Tuning a minibinder against a bacterial kinase

The target is a bacterial kinase, or a domain of one: MHPLGTMTAILLIGIPASGKSTFYRQHFFDSHVRISLDMLKTRHREMLLVQACLAARQPFVVDDTNATRSVRARFIGPSREAGFQVIGYCLGFDVQEALERNRQRTGAARIPDAGIRAAAARKELPTSEEGFDRLWHVRMDGCGGFIIEKWRD

The starting minibinder is: MREYRPEEYAKMTEAELRRGIALADRYIEAYLAEGLLTDEQKAQIRYLLDGAKDMSPRLQLQVYMLILKYARRKAEEARQ

A model of the two together, with the target as the first chain:
């Protein structure tokens, strides 16, 4: 099938400060609506934006920790039902790297260390059996970029 | 009404956002009145509009533009 009919729903998976926002900007900023929680968003509003994107056939990225199977299923099921290709990018759960990166954040982007640790403690690693059409592991290359590798269950 | 690329919303001033919302609303109302949308499609549009009313202008415009894209596509399908 030609790319014209290929709509993608991207799930970024990883603890806060794992590099998700940078990864989004490098790969999806021009093409995908970013859906992330802010101080005013509930899970209801998050799903509202997802539903709007699905209805409009607009590619989108869910930029959240997406740390548990149940949270990921809330996006995977409806997206597949709407005919979207579901792609996961797992940036990982390295607490020490995340804490280091978070210390360099400013303003509202910086979060308490406890939030990073809590997200890591809740993690359930993604598996291809969850309904992803493609699942990737993403790690930093040490030079400001990323290395993308096939996920190994 | 022209579509915005996803990154363009970040660059818009509040005045630009509010003008965009008002314009998008007029187009959405026109599609709702046109008679080509089903009751279910209209209900989905109203659900999304209601959910967006308390959002920031930047988010509200994004949802309004998504609604407009949906409404236009469904109206075009109904004409076939």

All structures and shifts in binding described here come from computation, with nothing measured in the lab.

Round 1 makes the change L66H in the binder's fourth helix, and predicted binding is far weaker. In the starting design, L66 nestles against the target's A52, C53, A56 and Q58. With histidine there, the binder cannot be placed reliably on the target. A polar ring is probably a poor substitute for leucine on this largely nonpolar patch. The starting design remains the baseline.

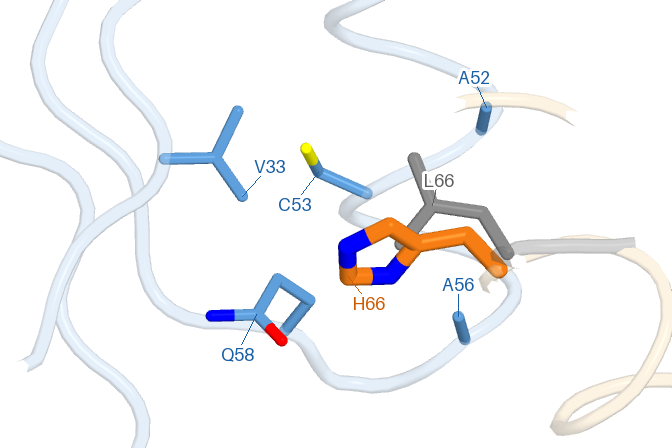
L66H overlaid on the earlier design's pose, with the old side chain in gray, the new one in orange, and target residues V33, A52, C53, A56 and Q58 in blue. Each close-up shows one of several predicted models, with close polar atoms joined by dashes; the discussion ignores those that don't recur across predictions.

Round 2 tries Q44K in the binder's third helix, which is predicted to boost binding. Glutamine and lysine both only graze the target's A55, and elsewhere the binder's R5 loses its hydrogen bond to the backbone of target D30. These contacts do not explain the gain. Q44K joins the baseline.

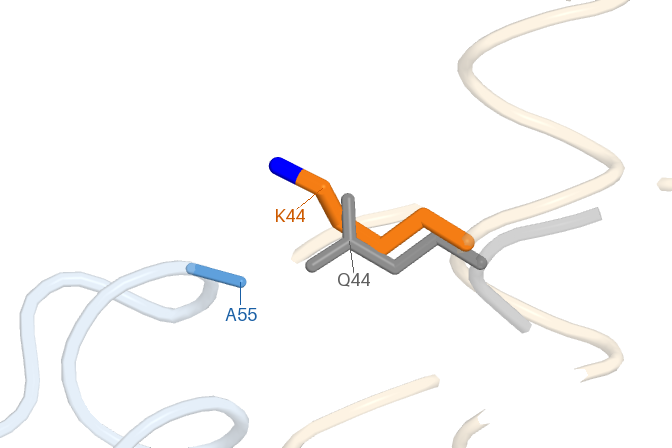
Q44K beside target residue A55.

Round 3 pairs M55E, in a binder loop, with K69W in the fourth helix, and the variant scores far below the baseline. M55 had rested against the target's R45 and L48, and K69 against its A56, but the variant has no trustworthy bound arrangement. Glutamate may bring a charge where a greasy chain fits better, or tryptophan may be too bulky. The two effects cannot be separated, and both changes are dropped.

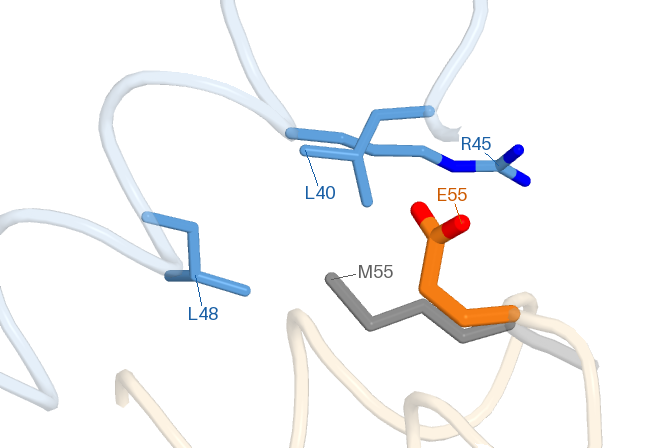
M55E overlaid on the earlier design's pose, with target residues L40, R45 and L48.

In round 4, E7M in the binder's first helix comes out ahead in the prediction. Methionine lies against the target's loop residues F29 and D30, just as glutamate did. Since the partners are the same, the benefit plausibly comes from removing a negative charge beside the acidic D30. The baseline now carries Q44K and E7M.

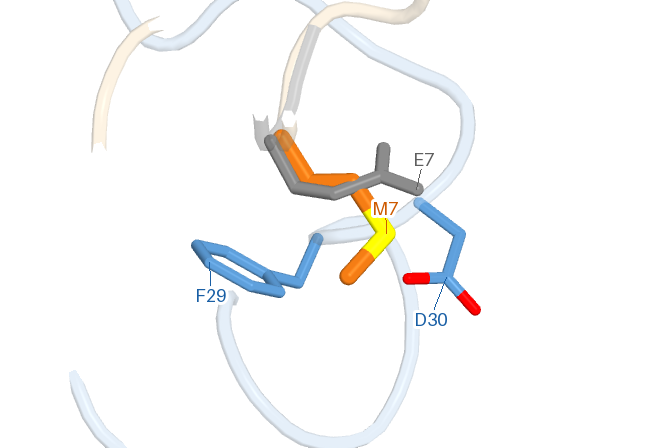
E7M with target residues F29 and D30.

Round 5 puts R73V into the binder's fourth helix and is predicted to diminish binding. Arginine donates a hydrogen bond to the backbone of target A55 and leans on target R57, despite their like charges. Valine keeps no lasting contact with the target. It also branches close to the backbone, which tends to be unfavorable in a helix and may contribute to the drop. R73 stays.

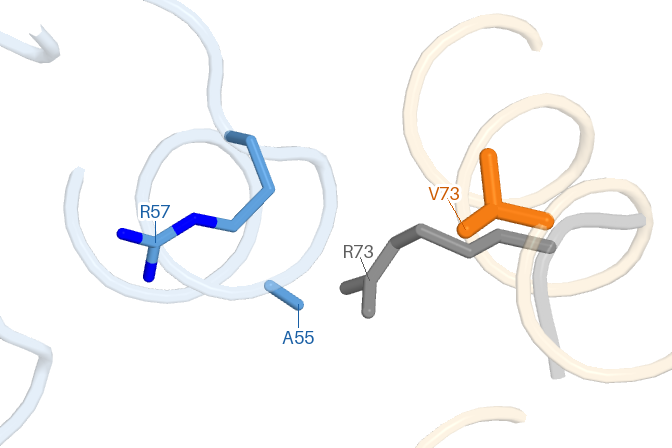
R73V with target residues A55 and R57.

Round 6 returns to the binder's third helix with K44M, which is predicted to be severely damaging. Where lysine only brushed the target's A55, methionine settles against the target's L48, and the binder shifts position. Binder Y47 picks up target R45, binder L48 trades target L48 for L49, and binder P6 comes away from target H32 and V33. The new hydrophobic contact seems to draw the binder out of a better overall fit. The baseline keeps K44.

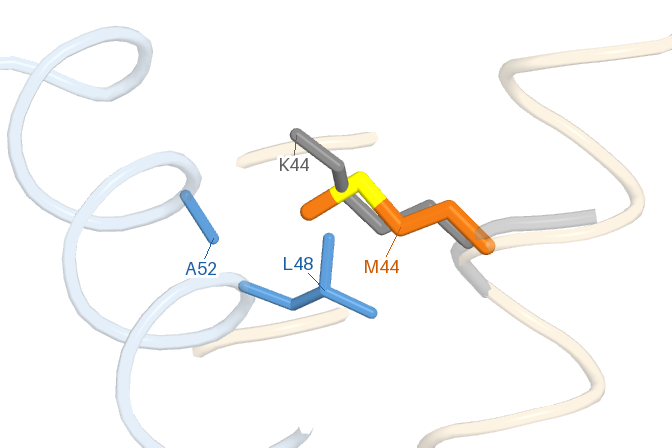
K44M with target residues L48 and A52, the old binder overlaid on the new pose.

Round 7 combines M7G in the binder's first helix with L49R in its third, and predicted binding is stronger. Glycine gives up methionine's packing against target F29 and D30, but its backbone forms a hydrogen bond with the backbone of F29, perhaps because losing the side chain allows a closer approach. Binder position 49 has no consistent contact as either leucine or arginine. Meanwhile, in the binder's loop, D54 gains a salt bridge to target R45 and M55 reaches target L40. Neither change is tested alone, so the credit belongs to the pair. The baseline becomes the design with G7, K44 and R49.

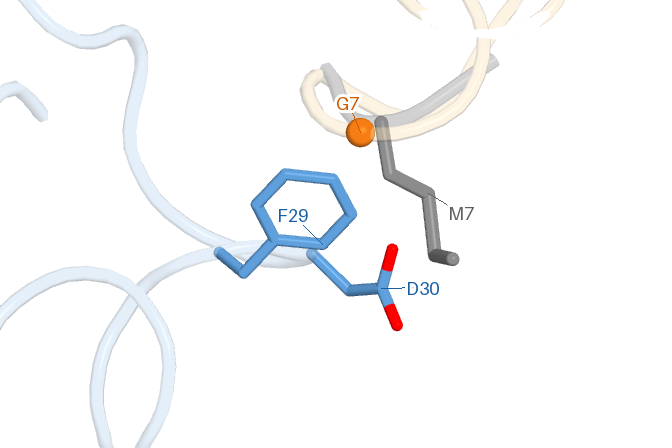
M7G with target residues F29 and D30.

Round 8 tests P6N in the binder's first helix, and the prediction is essentially unchanged. Proline fits against the target's D30, S31, H32 and V33. Asparagine instead hydrogen bonds to target Y24 and to the backbone of target F29, which it also packs against, while the binder's G7 loses its own bond to F29. The new contacts appear to roughly repay the lost ones. P6 stays in the baseline.

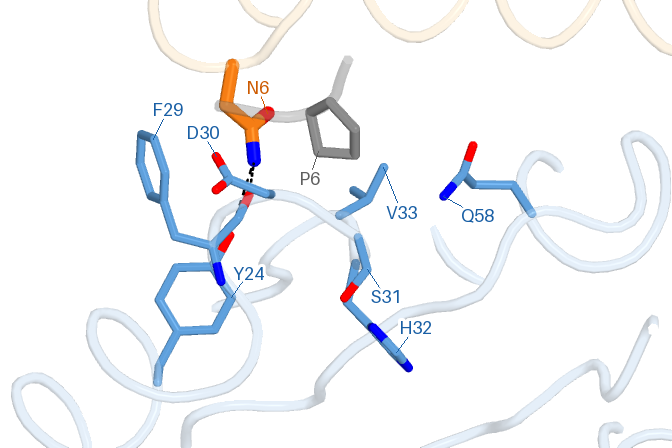
P6N among target residues Y24, F29, D30, S31, H32, V33 and Q58.

In round 9, R73Q in the fourth helix is predicted to be tolerated. Arginine's hydrogen bond to the backbone of target A55 and its contact with target R57 give way to a hydrogen bond from glutamine to the backbone of target A56. One long polar side chain can apparently stand in for another, but with no gain the change is not kept.

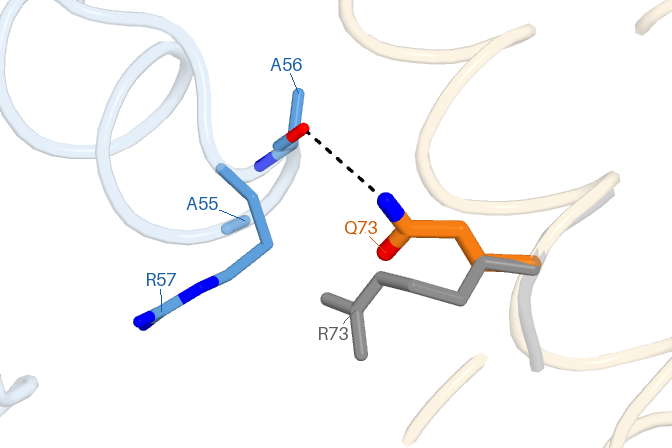
R73Q with target residues A55, A56 and R57.

Round 10 tries R73S at the same binder position and scores about level with the baseline. Serine loses the contacts with target A55 and R57 and makes no stable replacement. This puts round 5 in a different light, since valine loses the same contacts and fares worse. The likelier trouble is valine itself, through its branched shape or nonpolar character. The baseline is unchanged.

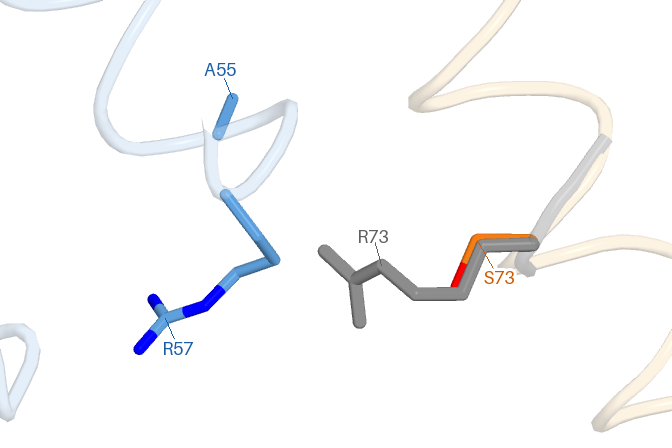
R73S with target residues A55 and R57.

Round 11 introduces Y47R in the binder's third helix, and predicted binding holds steady. The tyrosine ring lies against the target's L48, whereas arginine hardly meets it. The salt bridge from binder D54 to target R45 also disappears, which suggests that neither interaction is essential. Y47 is retained.

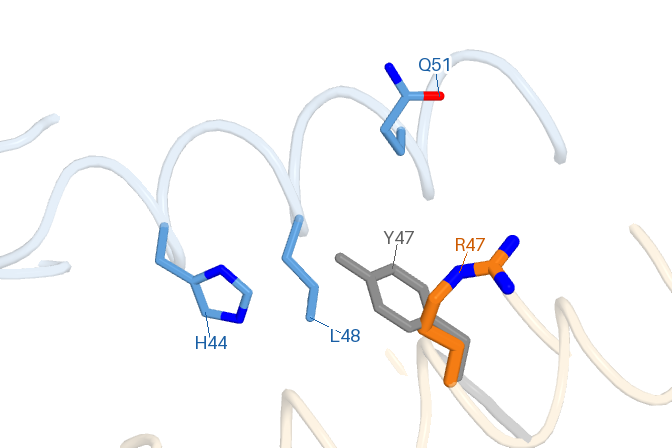
Y47R with target residues H44, L48 and Q51.

Round 12 makes L48T in the binder's third helix together with K69Q in its fourth, and the pair comes out even in the prediction. Binder L48 sits against the target's L48 and A52, which the smaller threonine only skims. Glutamine at 69 preserves lysine's contact with target A56 and adds a hydrogen bond to its backbone. A gain may be offsetting a loss, or both may matter little. Neither change is carried forward.

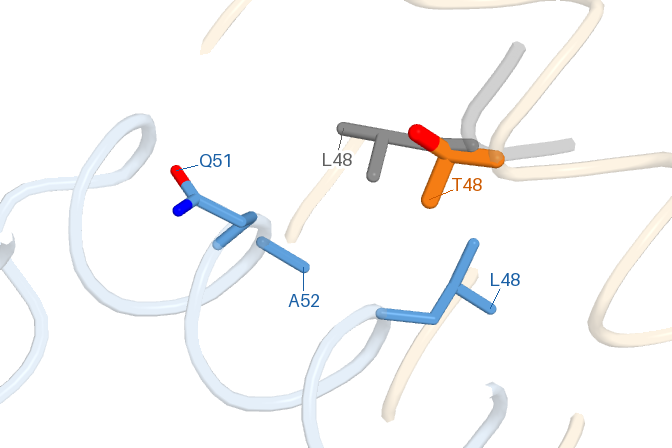
Binder change L48T with target residues L48, Q51 and A52.

Round 13 reverses a charge in the fourth helix with R73E, and the predicted effect is neutral. In place of arginine's bond to the backbone of target A55, glutamate forms a salt bridge with target R57. The binder's K69 also gains hydrogen bonds to the backbones of target A56 and R57. Opposite charges look attractive, but polar contacts compete with water, which may be why they bring no net benefit here. The baseline keeps arginine.

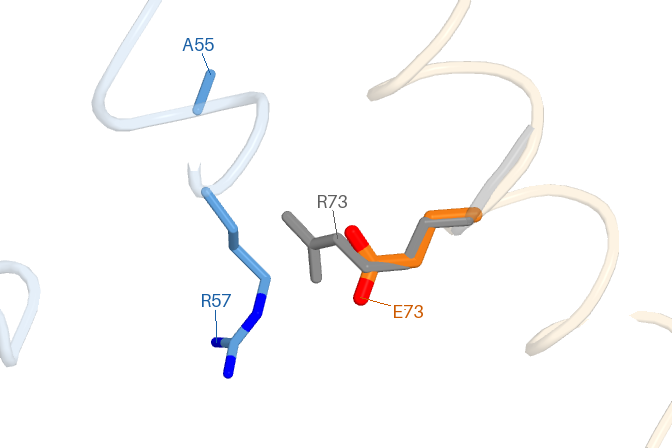
R73E with target residues A55 and R57.

In round 14, V63M and Y70M, both in the binder's fourth helix, score on a par with the baseline. Valine at 63 touches target L48, and methionine extends that contact to L49 and A52. At 70, methionine covers target A56 as well as the A55 that tyrosine touched, and binder Q62 now meets target V33. The broader packing may be offset by the cost of holding flexible methionines still. Both changes are set aside.

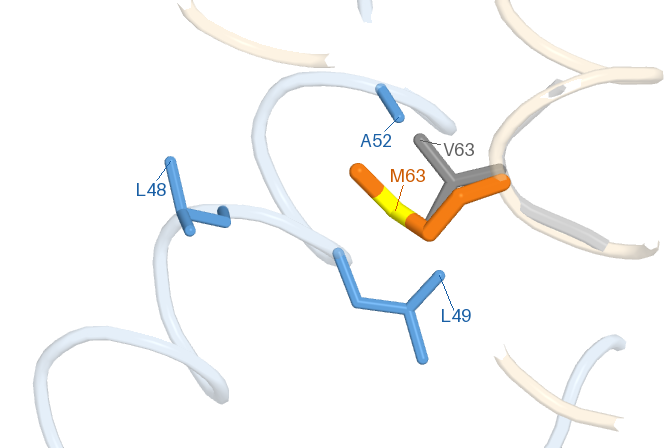
V63M with target residues L48, L49 and A52.

Round 15 couples R5K, in the loop before the binder's first helix, with V63S in the fourth, leaving predicted binding much as it was. Lysine rests against target D30, which arginine only grazed. Serine gives up valine's contact with target L48 and just brushes target L49. Binder Q62 again reaches target V33, while binder D54 loses its salt bridge to target R45. Position 63 seems to accept varied side chains, though each substitution comes with a second change. The baseline stands.

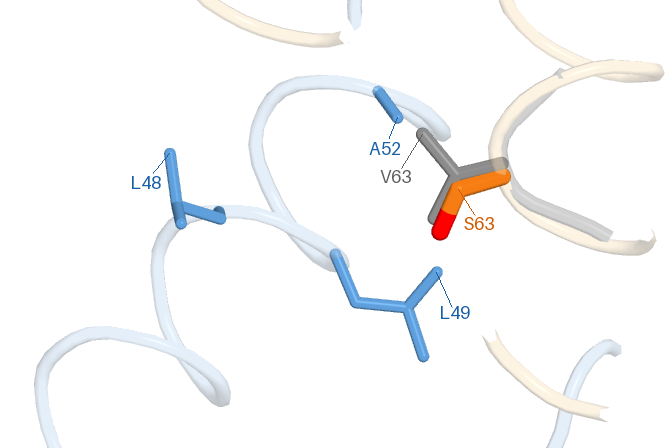
V63S with target residues L48, L49 and A52.

Round 16 places Y70L in the binder's fourth helix, a change predicted to be tolerated. Tyrosine contacts the target's A55, and leucine contacts both A55 and A56. These small alanines seem to suit an aliphatic partner about as well as an aromatic one. Y70 remains in the baseline.

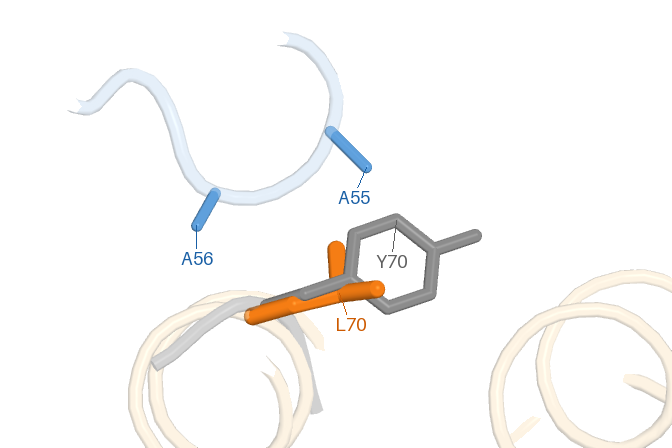
Y70L with target residues A55 and A56.

Round 17 tries Y47T in the binder's third helix and lands neither ahead nor behind in the prediction. Threonine makes only glancing contact with the target's L48, where tyrosine had packed. As with Y47R, the result suggests that the ring contributes little. The change is not adopted.

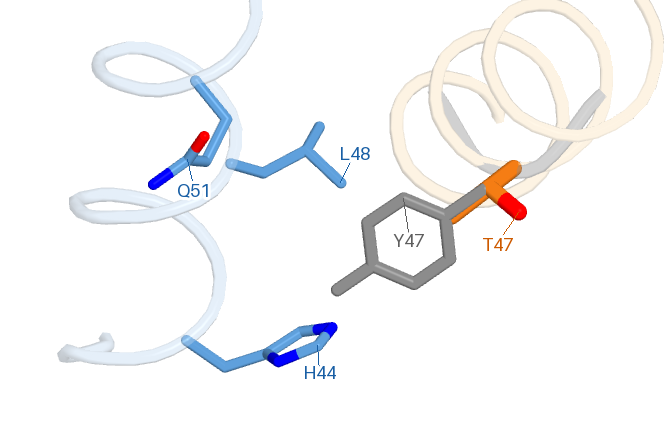
Y47T with target residues H44, L48 and Q51.

The best design overall is the baseline set in round 7. It differs from the start by E7G, Q44K and L49R, its predicted binding is far stronger, and its interface is modelled with confidence. Its sequence is: MREYRPGEYAKMTEAELRRGIALADRYIEAYLAEGLLTDEQKAKIRYLRDGAKDMSPRLQLQVYMLILKYARRKAEEARQ

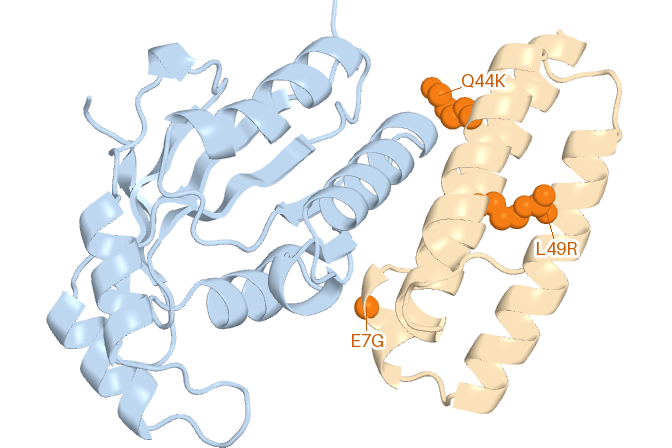
The whole final complex, with the target in pale blue, the binder in pale orange, and side chains that differ from the start as orange spheres.

Against this target, the predictions favor nonpolar packing along the helical surface from L48 to A56. The binder's L66 looks central, covering target A52, C53, A56 and Q58, and histidine there is predicted to be very damaging. Methionine at binder position 55, against target L40 and R45, is also worth preserving, although the evidence against M55E is entangled with K69W. Binder positions 47, 48, 63, 69 and 70 fill out the interface and are more forgiving. Position 47 takes arginine or threonine and 70 takes leucine, while threonine at 48, methionine or serine at 63 and glutamine at 69 are tolerated within paired changes.

Along the target's stretch from F29 to V33, the predictions favor an uncharged residue at binder position 7. The best version has glycine there, making a backbone hydrogen bond, in combination with R49. Next door at position 6, proline's packing and asparagine's hydrogen bonds serve about equally well. At the margins, the predictions prefer lysine at binder position 44 and accept a range of polar side chains at 73, while methionine at 44 and valine at 73 are the ones to avoid. Extra salt bridges or broader packing do not in themselves strengthen predicted binding, and a new hydrophobic contact can be costly if it moves the rest of the binder out of place.